# A nanobody against a Flavobacteriaceae monooxygenase

## The starting design

The starting design is a 113-residue nanobody modelled against a helix and a neighbouring strand of an antibiotic biosynthesis monooxygenase from Flavobacteriaceae. All structures and binding changes described here are computer predictions, with no measurements behind them.

Target sequence: MGLSNCETNKENELLDRISKLENEGQLVVQIAELVIDPNKLEAYTVLLQEGIKASVEIEPGVLSLYAMADKEQPNKITVVEIYAGMAAYESHITSPHFLKYKNGTLAMVESLVLTRTIPIIFAAKSN

Starting nanobody: DVQLQASGGGSVQAGGSLRLSCVASQNVDDFDQIGWYRQVPGSQRERVALITKVGIEYAGSVEGRFTISRDNAKNSIYLQMNNLKPEDSAVYYCRAIRYGTYWGQGTQVTVSS

Predicted complex (target, then binder):
């Protein structure tokens, strides 16, 4: 068989895992909405990026963390969070890399809203 | 739900002192942030003083004159306001952040010249 490879194991594995956990009702999907002190936004963003990178790298139960800024008001940040279950979420919020982010940004946050959600669909281009 | 109850506002002449109190429905150390904001009519609320696990912050306009403190046994924070100026006149709010953002009722501070 040629090297025309239709198999993308890593991409399929993540999406398959998310779909399975969703079908079993185990996913924890949360949206964080933050308003950051605009004078501290650059420093906040560095800590956020470091915390997210470490979380995804170290914790197998942190399935996805996407952070984005409002284009017109870049100090308004949304983070979409997908965890393999409540145990993964609880482990995440007590991890050293999360606490480094949290403690380092405590005074930078002007507003925080956390919303637990029921996912409708997760899709990504790779199939 | 988090409940916050602020009190201690009043009228005082410039150079005077007031002490504000805020009682929370839970231990003060459970919050990411807890502190004081103030608002003059027609303006946005501004941060005055803040307690976090890593320290205390003050607005530059009040530093050296105001002191925030806590009493965990009473689930309370305080704002000691010394050397008050007319520009400190505002409605003062207690505010906390944990899983969301929570505001107390305002308490009026009026400083006459």
């Amino acid at each position: 068989m040629g090297l025309s490879n239709c198999e993308t194991n890593k991409e399929n594995e993540l999406l398959d895992r998310i779909s399975k956990l969703e079908n079993e009702g185990q996913l924890v999907v949360q949206i964080a909405e933050l308003v950051i002190d605009p004078n501290k936004l650059e420093a906040y963003t560095v800590l956020l990026q470091e915390g997210i990178k470490a979380s995804v790298e170290i914790e197998p139960g942190v399935l996805s963390l996407y952070a984005m800024a409002d284009k017109e008001q870049p100090n308004k940040i949304t983070v979409v969070e997908i965890y393999a279950g409540m145990a993964a979420y609880e482990s995440h919020i007590t991890s050293p890399h999360f606490l480094k982010y949290k403690n380092g940004t405590l005074a930078m946050v002007e507003s925080l809203v956390l919303t637990r959600t029921i996912p409708i669909i997760f899709a990504a281009k790779s199939n | 739900d988090v409940q916050l109850q602020a009190s201690g506002g009043g009228s005082v002449q410039a150079g005077g002192s007031l002490r504000l109190s805020c009682v929370a429905s839970q231990n003060v150390d459970d919050f990411d942030q807890i502190g004081w904001y103030r608002q003059v009519p027609g303006s946005q609320r501004e941060r005055v003083a803040l307690i976090t696990k890593v320290g205390i912050e003050y607005a530059g306009s009040v530093e050296g004159r105001f002191t925030i403190s806590r009493d965990n046994a009473k689930n309370s924070i305080y704002l000691q306001m010394n050397n008050l100026k007319p520009e400190d006149s505002a409605v003062y709010y207690c505010r906390a952040i944990r899983y969301g953002t929570y505001w107390g009722q305002g308490t009026q501070v009026t400083v006459s010249s």

Residues are numbered sequentially along each chain, without an antibody numbering scheme, and substitutions are always in the binder.

The binder's CDR1 and CDR2 loops lie against the target helix bearing Lys102, Asn103, Leu106 and Ala107. CDR3 runs beside the target strand from Glu110 to Leu114, pairing with it through backbone hydrogen bonds. Binder Gln33 and Arg47 hydrogen-bond to the backbone where helix gives way to strand, and binder Glu57 forms a salt bridge with target Lys40.

## CDR1 and the target helix

Trial 1 makes p.Asp32Ile in CDR1, where the aspartate forms a salt bridge with target Lys102 and packs against Leu106. The variant is predicted to bind far worse, and the model cannot place it with confidence. Isoleucine could suit the leucine but offers the lysine no countercharge, so the lost salt bridge is a likely cause.

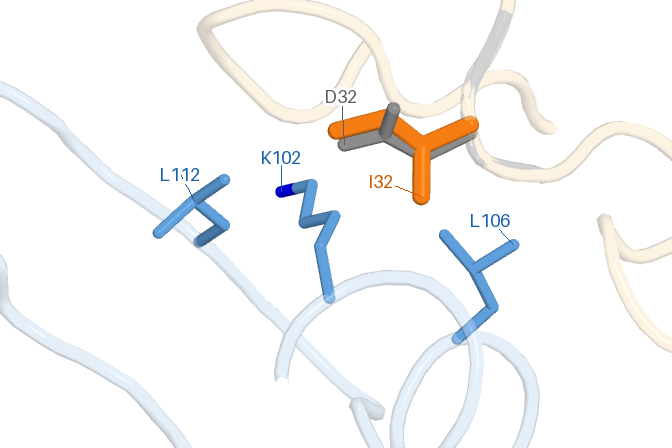
p.Asp32Ile overlaid on the earlier pose near target Lys102 and Leu106, with the old side chain gray, the new one orange and target residues blue. These views use one predicted model apiece and draw its polar contacts as dashes; some don't hold up in repeat predictions, and the text doesn't count them.

Trial 2 combines p.Asp32Ser/p.Thr52Val/p.Arg95Ser. Besides Asp32, it replaces Thr52, which rests on target Leu106 and Ala107, and Arg95, which hydrogen-bonds to the backbone of target Glu110. Computed binding goes down sharply, and no reliable pose emerges. Serine is uncharged and short, so it may fail at both polar contacts, though the three effects cannot be separated.

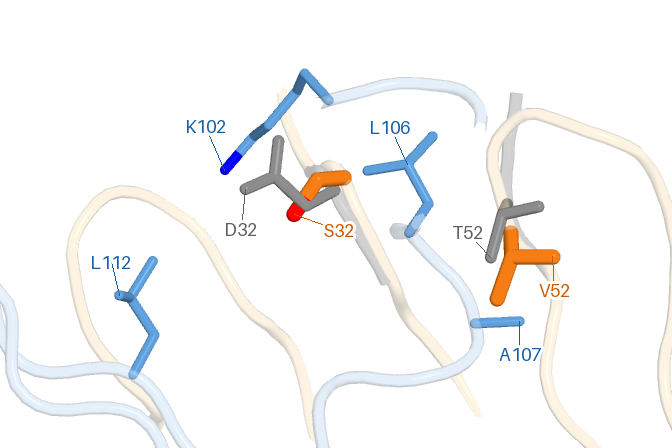
p.Asp32Ser/p.Thr52Val overlaid on the earlier pose near target Lys102, Leu106 and Ala107.

In trial 3, p.Asp32Trp/p.Leu50Ser/p.Thr52Ile changes the same aspartate and threonine, along with Leu50, which packs against target Ala107. The set greatly underperforms in silico and leaves the binder's position uncertain. Lost charge, added bulk against the helix and less cover for Ala107 could each contribute.

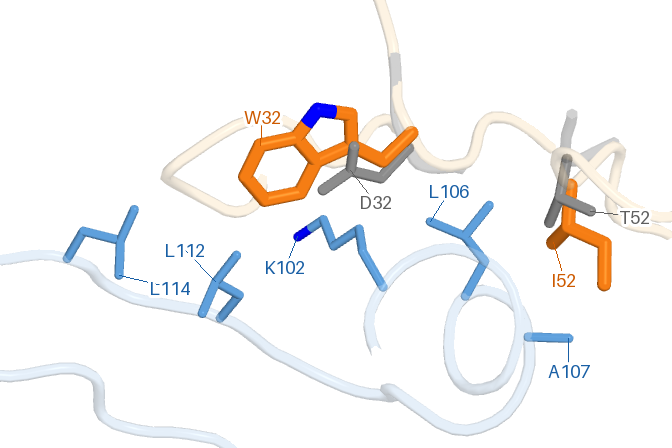
p.Asp32Trp/p.Thr52Ile overlaid on the earlier pose near target Lys102, Leu106 and Ala107.

Trial 4, p.Asp32Val/p.Ile97Val/p.Thr101Pro, changes Asp32 with two CDR3 residues: Ile97 packs against target Leu112, and Thr101 pairs with that residue's backbone. It is predicted to impair binding severely, with no dependable pose. Proline lacks a backbone NH and may disrupt the strand pairing, but the salt bridge is also removed. The starting design remains the best design so far.

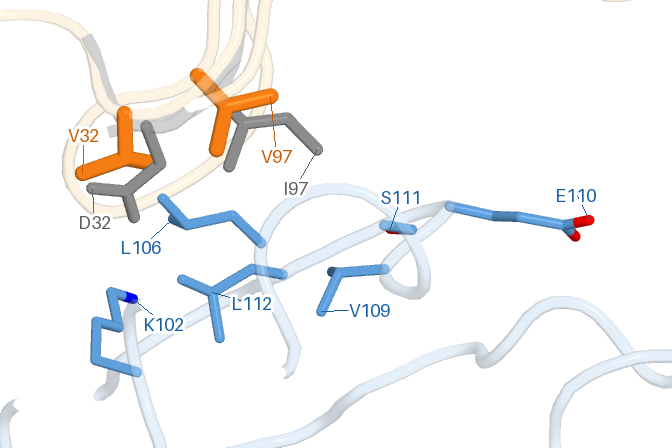
p.Asp32Val/p.Ile97Val overlaid on the earlier pose near target Lys102, Leu106 and Leu112.

## CDR3 and the target strand

Trial 5 makes p.Tyr99Arg, at a residue whose contact is a backbone hydrogen bond with target Leu114. The variant is predicted to bind better and becomes the best design so far. Arg99 keeps that bond, packs against Leu114 and hydrogen-bonds to target Gln30 and Tyr89, while binder Ile97 gains contact with target Ser111. Arginine's long stem and polar tip probably put this side chain to use, enough to offset the like charge of nearby target Arg116.

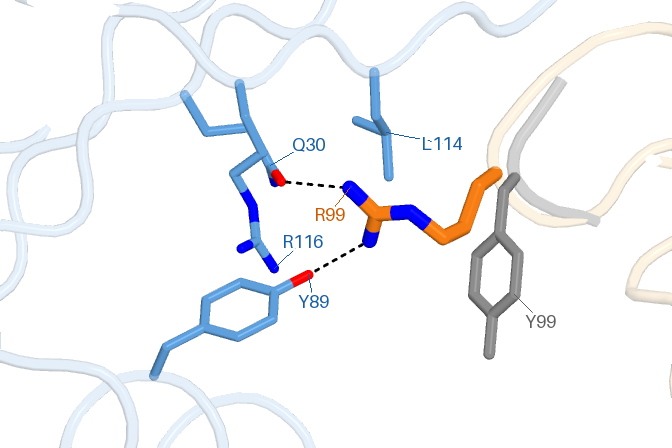
p.Tyr99Arg with target Gln30, Tyr89, Leu114 and Arg116.

Trial 6 adds p.Val54Ala/p.Ile97Leu/p.Gly100Arg. Val54 now rests on target Leu106, Ile97 rests on Ser111 and Leu112, and Gly100 only grazes Leu112 and Val113. Computed binding goes down steeply, and the pose becomes unreliable. Leucine branches farther from the backbone than isoleucine and may fit differently, while arginine could crowd the strand.

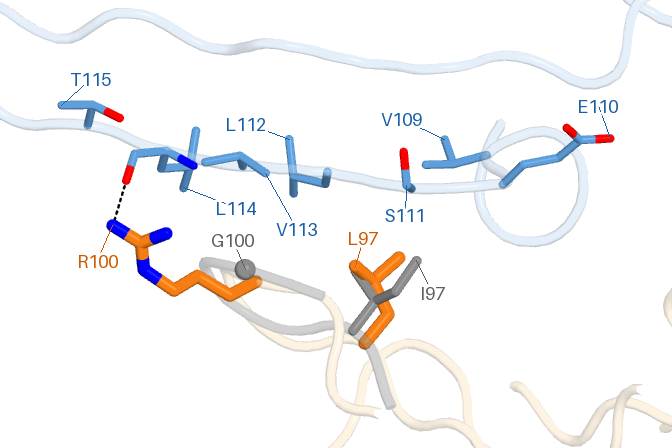
p.Ile97Leu/p.Gly100Arg beside target Ser111, Leu112 and Val113.

Trial 7, p.Leu50Tyr/p.Ile97Tyr/p.Gly100Ala, alters the same two strand contacts and Leu50, which lies against target Ala107. The combination is predicted to weaken binding greatly, and the model settles on no convincing arrangement. Aromatic rings may be too large for sites that held aliphatic side chains, although no substitution is tested alone.

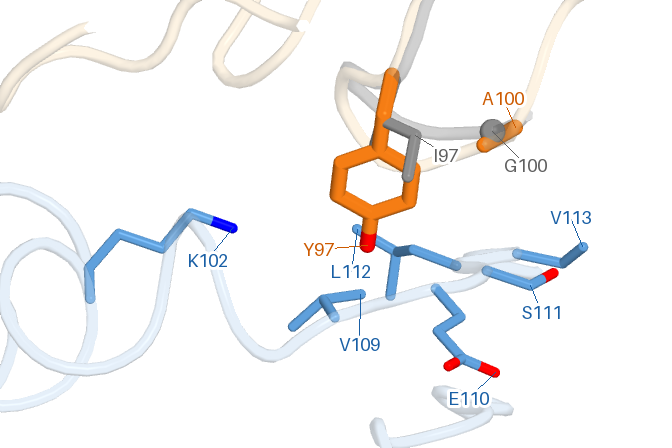
p.Ile97Tyr/p.Gly100Ala overlaid on the earlier pose near target Ser111, Leu112 and Val113.

Trial 8 introduces p.Arg98Trp/p.Arg99Thr/p.Thr101Asp. Arg98 hardly reaches target Leu112, Arg99 bonds to Gln30, Tyr89 and Leu114, and Thr101 bonds to Ser111 and the Leu112 backbone. This variant underperforms in silico by a wide margin and has no trustworthy pose. Threonine probably cannot match the reach of Arg99, and aspartate would bring a charge close to the paired backbones.

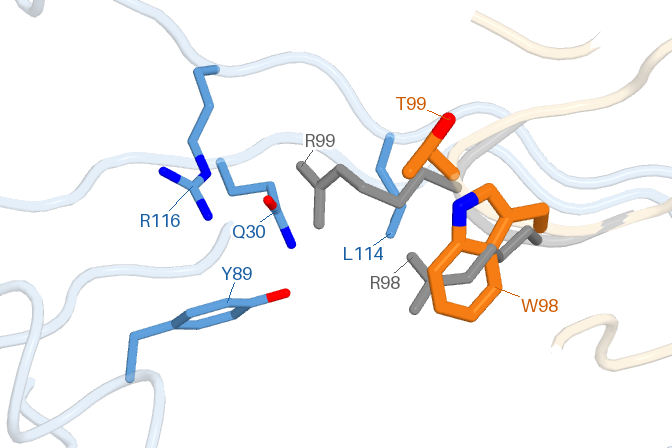
p.Arg98Trp/p.Arg99Thr overlaid on the earlier pose near target Gln30, Tyr89, Leu114 and Arg116.

Trial 9 makes p.Arg95Lys, at the residue that hydrogen-bonds to the backbone of target Glu110. It is predicted to strengthen binding greatly, so Lys95 joins Arg99 in the best design so far. Lysine makes the same hydrogen bond, and the contacts therefore do not explain the gain. Its compact charged tip may simply fit more easily than arginine's broad one.

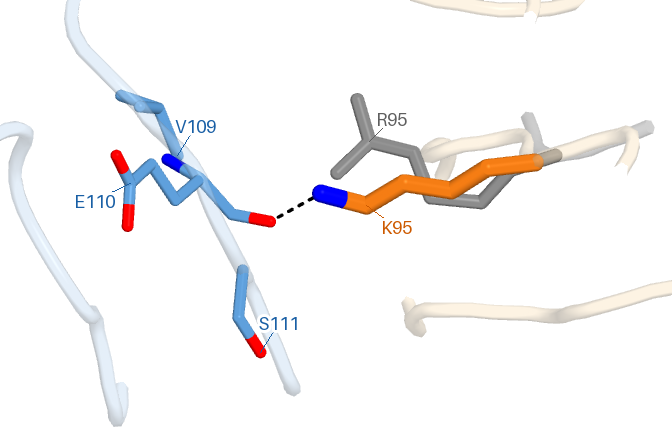
p.Arg95Lys beside target Val109, Glu110 and Ser111.

## Across the helix and strand

In trial 10, p.Leu50Thr/p.Thr52Ser/p.Ile97Leu changes the residues that pack against target Ala107, Leu106 and the Ser111–Leu112 pair, respectively. The variant is predicted to bind much worse, and its placement is uncertain. Both CDR2 side chains shrink while position 97 changes shape, which may loosen packing on helix and strand together.

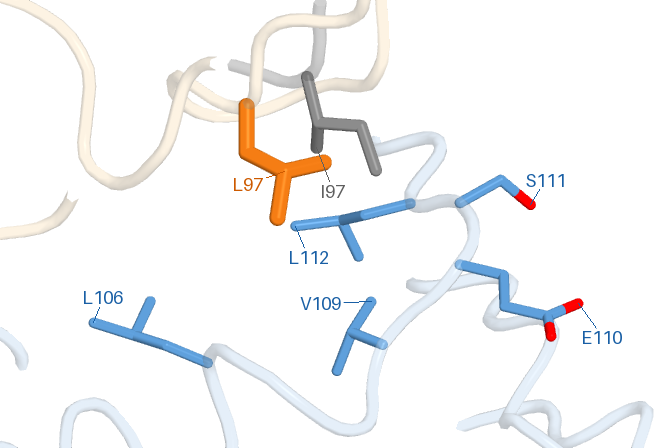
p.Ile97Leu near target Leu106, Ser111 and Leu112.

Trial 11 makes p.Gln33Tyr in CDR1, where glutamine hydrogen-bonds to the backbone of target Leu106 and Val109. Computed binding goes down heavily. Tyr33 only brushes those residues. Binder Leu50 and Lys53 lose their packing on the helix, and Thr101 loses its bond to target Ser111, although Asp32 gains packing against target Lys102. The ring apparently cannot replace the amide's hydrogen bonds and may unsettle its neighbours.

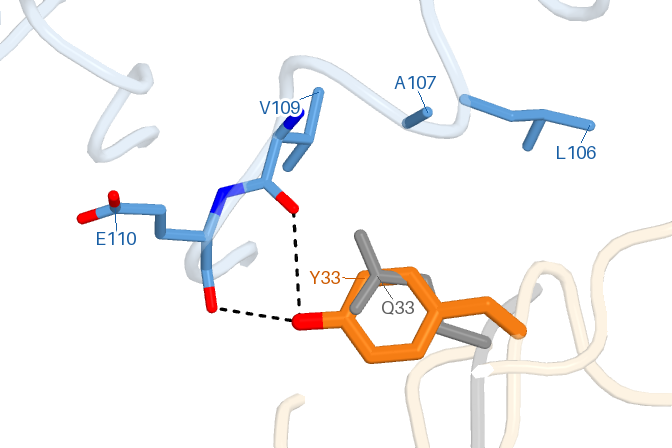
p.Gln33Tyr with target Leu106, Ala107 and Val109.

Trial 12, p.Lys95His, replaces the lysine bonded to the backbone of target Glu110. The substitution is predicted to impair binding badly, and no credible pose is found. Histidine is shorter and mostly neutral. Since both arginine and lysine make the bond, the site seems to need reach and positive charge.

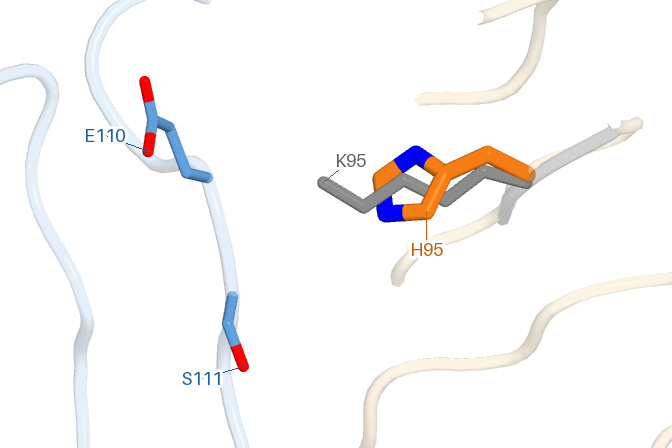
p.Lys95His overlaid on the earlier pose near target Glu110 and Ser111.

Trial 13 combines p.Glu57Arg/p.Ile97Leu/p.Gly100Lys. Glu57 at this stage only skims target Lys40 and Ala107, Ile97 packs against Ser111 and Leu112, and Gly100 lightly touches Leu112 and Val113. The set strongly underperforms in silico, without a dependable pose. Arg57 could repel target Lys40, but either CDR3 substitution might also disturb the fit.

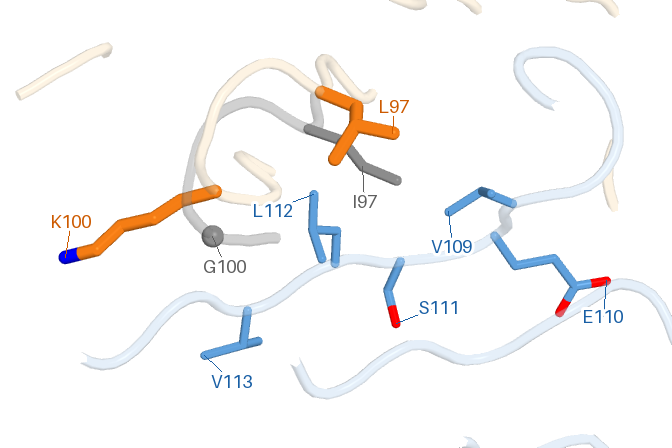
p.Ile97Leu/p.Gly100Lys beside target Ser111, Leu112 and Val113.

Trial 14 makes p.Lys53Trp/p.Val54Ser/p.Arg99Ile. Lys53 hydrogen-bonds to target Asn103 and lies on Leu106, Val54 packs against both, and Arg99 engages Gln30 and Leu114. The variant is predicted to bind far worse and cannot be positioned reliably. Isoleucine has no polar tip for Gln30, and the CDR2 substitutions may spoil the fit to the helix.

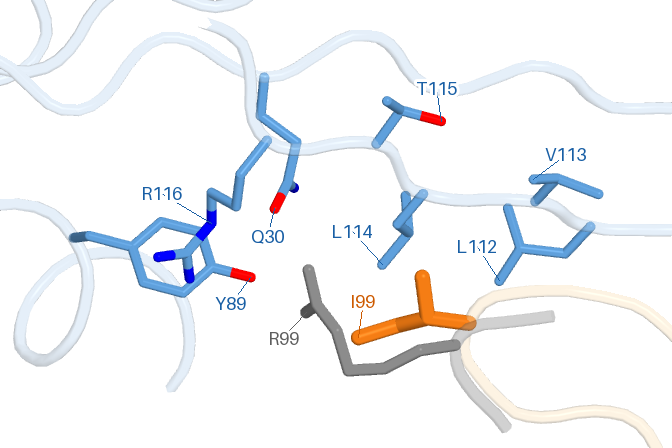
p.Arg99Ile overlaid on the earlier pose near target Gln30, Tyr89 and Leu114.

Trial 15 introduces p.Val54Thr/p.Arg98Lys/p.Gly100Ser. Val54 packs against target Asn103 and Leu106, whereas Arg98 and Gly100 make only glancing contact with the strand. Computed binding goes up, and all three substitutions enter the best design so far. Thr54 packs against Asn103 alone, Lys98 and Ser100 remain peripheral, and Thr101 loses its bond to target Ser111. Threonine keeps valine's shape and may suit the polar asparagine, but the contacts offer no clear explanation, and no single substitution can be credited.

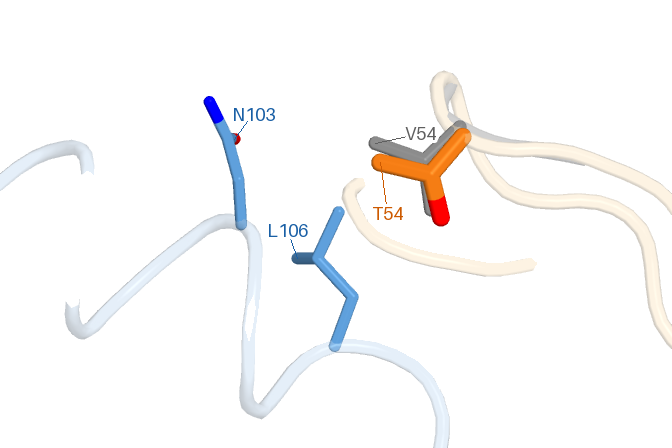
p.Val54Thr with target Asn103 and Leu106.

Trial 16, p.Asp32Leu/p.Lys53Arg/p.Arg99Tyr, changes the salt-bridge partner of target Lys102, the lysine lying on Asn103 and Leu106, and the arginine engaging Gln30 and Leu114. It is predicted to weaken binding severely, and the pose is unresolved. This fits the single substitutions, which favored aspartate over an aliphatic residue at 32 and arginine over tyrosine at 99. The effect of Arg53 is unknown.

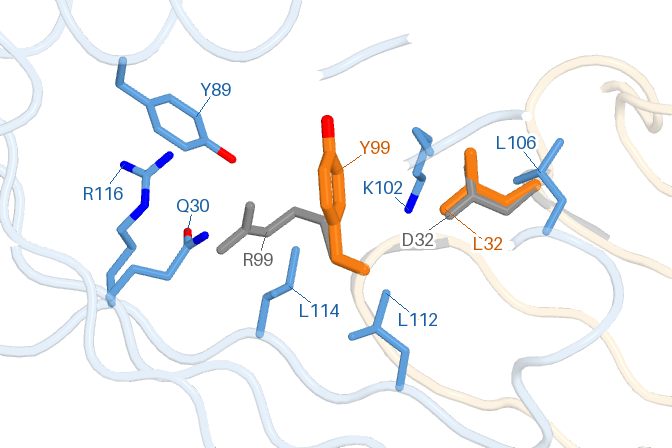
p.Asp32Leu/p.Arg99Tyr overlaid on the earlier pose near target Gln30, Lys102, Leu106 and Leu114.

## The interface as a whole

The best design overall comes from trial 15 and carries p.Val54Thr/p.Arg95Lys/p.Arg98Lys/p.Tyr99Arg/p.Gly100Ser. It is predicted to bind far better than the start, and its interface is modelled with confidence.

Final nanobody: DVQLQASGGGSVQAGGSLRLSCVASQNVDDFDQIGWYRQVPGSQRERVALITKTGIEYAGSVEGRFTISRDNAKNSIYLQMNNLKPEDSAVYYCKAIKRSTYWGQGTQVTVSS

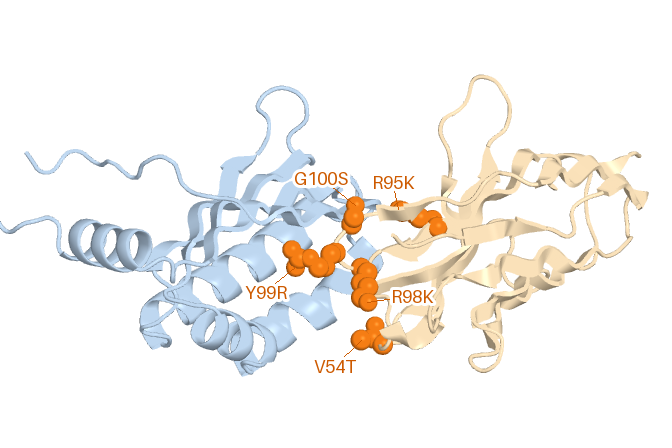
The whole final complex, with the target pale blue, the binder pale orange and side chains that differ from the start as orange spheres.

The predictions favor a binder that holds both helix and strand through well-placed polar groups. Single substitutions give the clearest evidence, supporting the acidic Asp32 opposite target Lys102, the amide of Gln33 at the Leu106 and Val109 backbone, Lys95 at the Glu110 backbone, and the long, polar Arg99 reaching across Leu114 to Gln30.

Around these, the final model pairs the backbone of binder residues 99 and 101 with the target strand. Binder Tyr37 and Arg47 engage target Glu110, and Glu57 meets target Lys40. Medium-sized side chains at 50, 52, 54 and 97, together with Lys53, supply packing, though these positions were changed only in combinations.

The predictions argue against removing the charge at 32, placing tyrosine at 33 or putting histidine at 95. More tentatively, they disfavor replacing Ile97, putting a long basic side chain at 100, or introducing proline or aspartate at 101.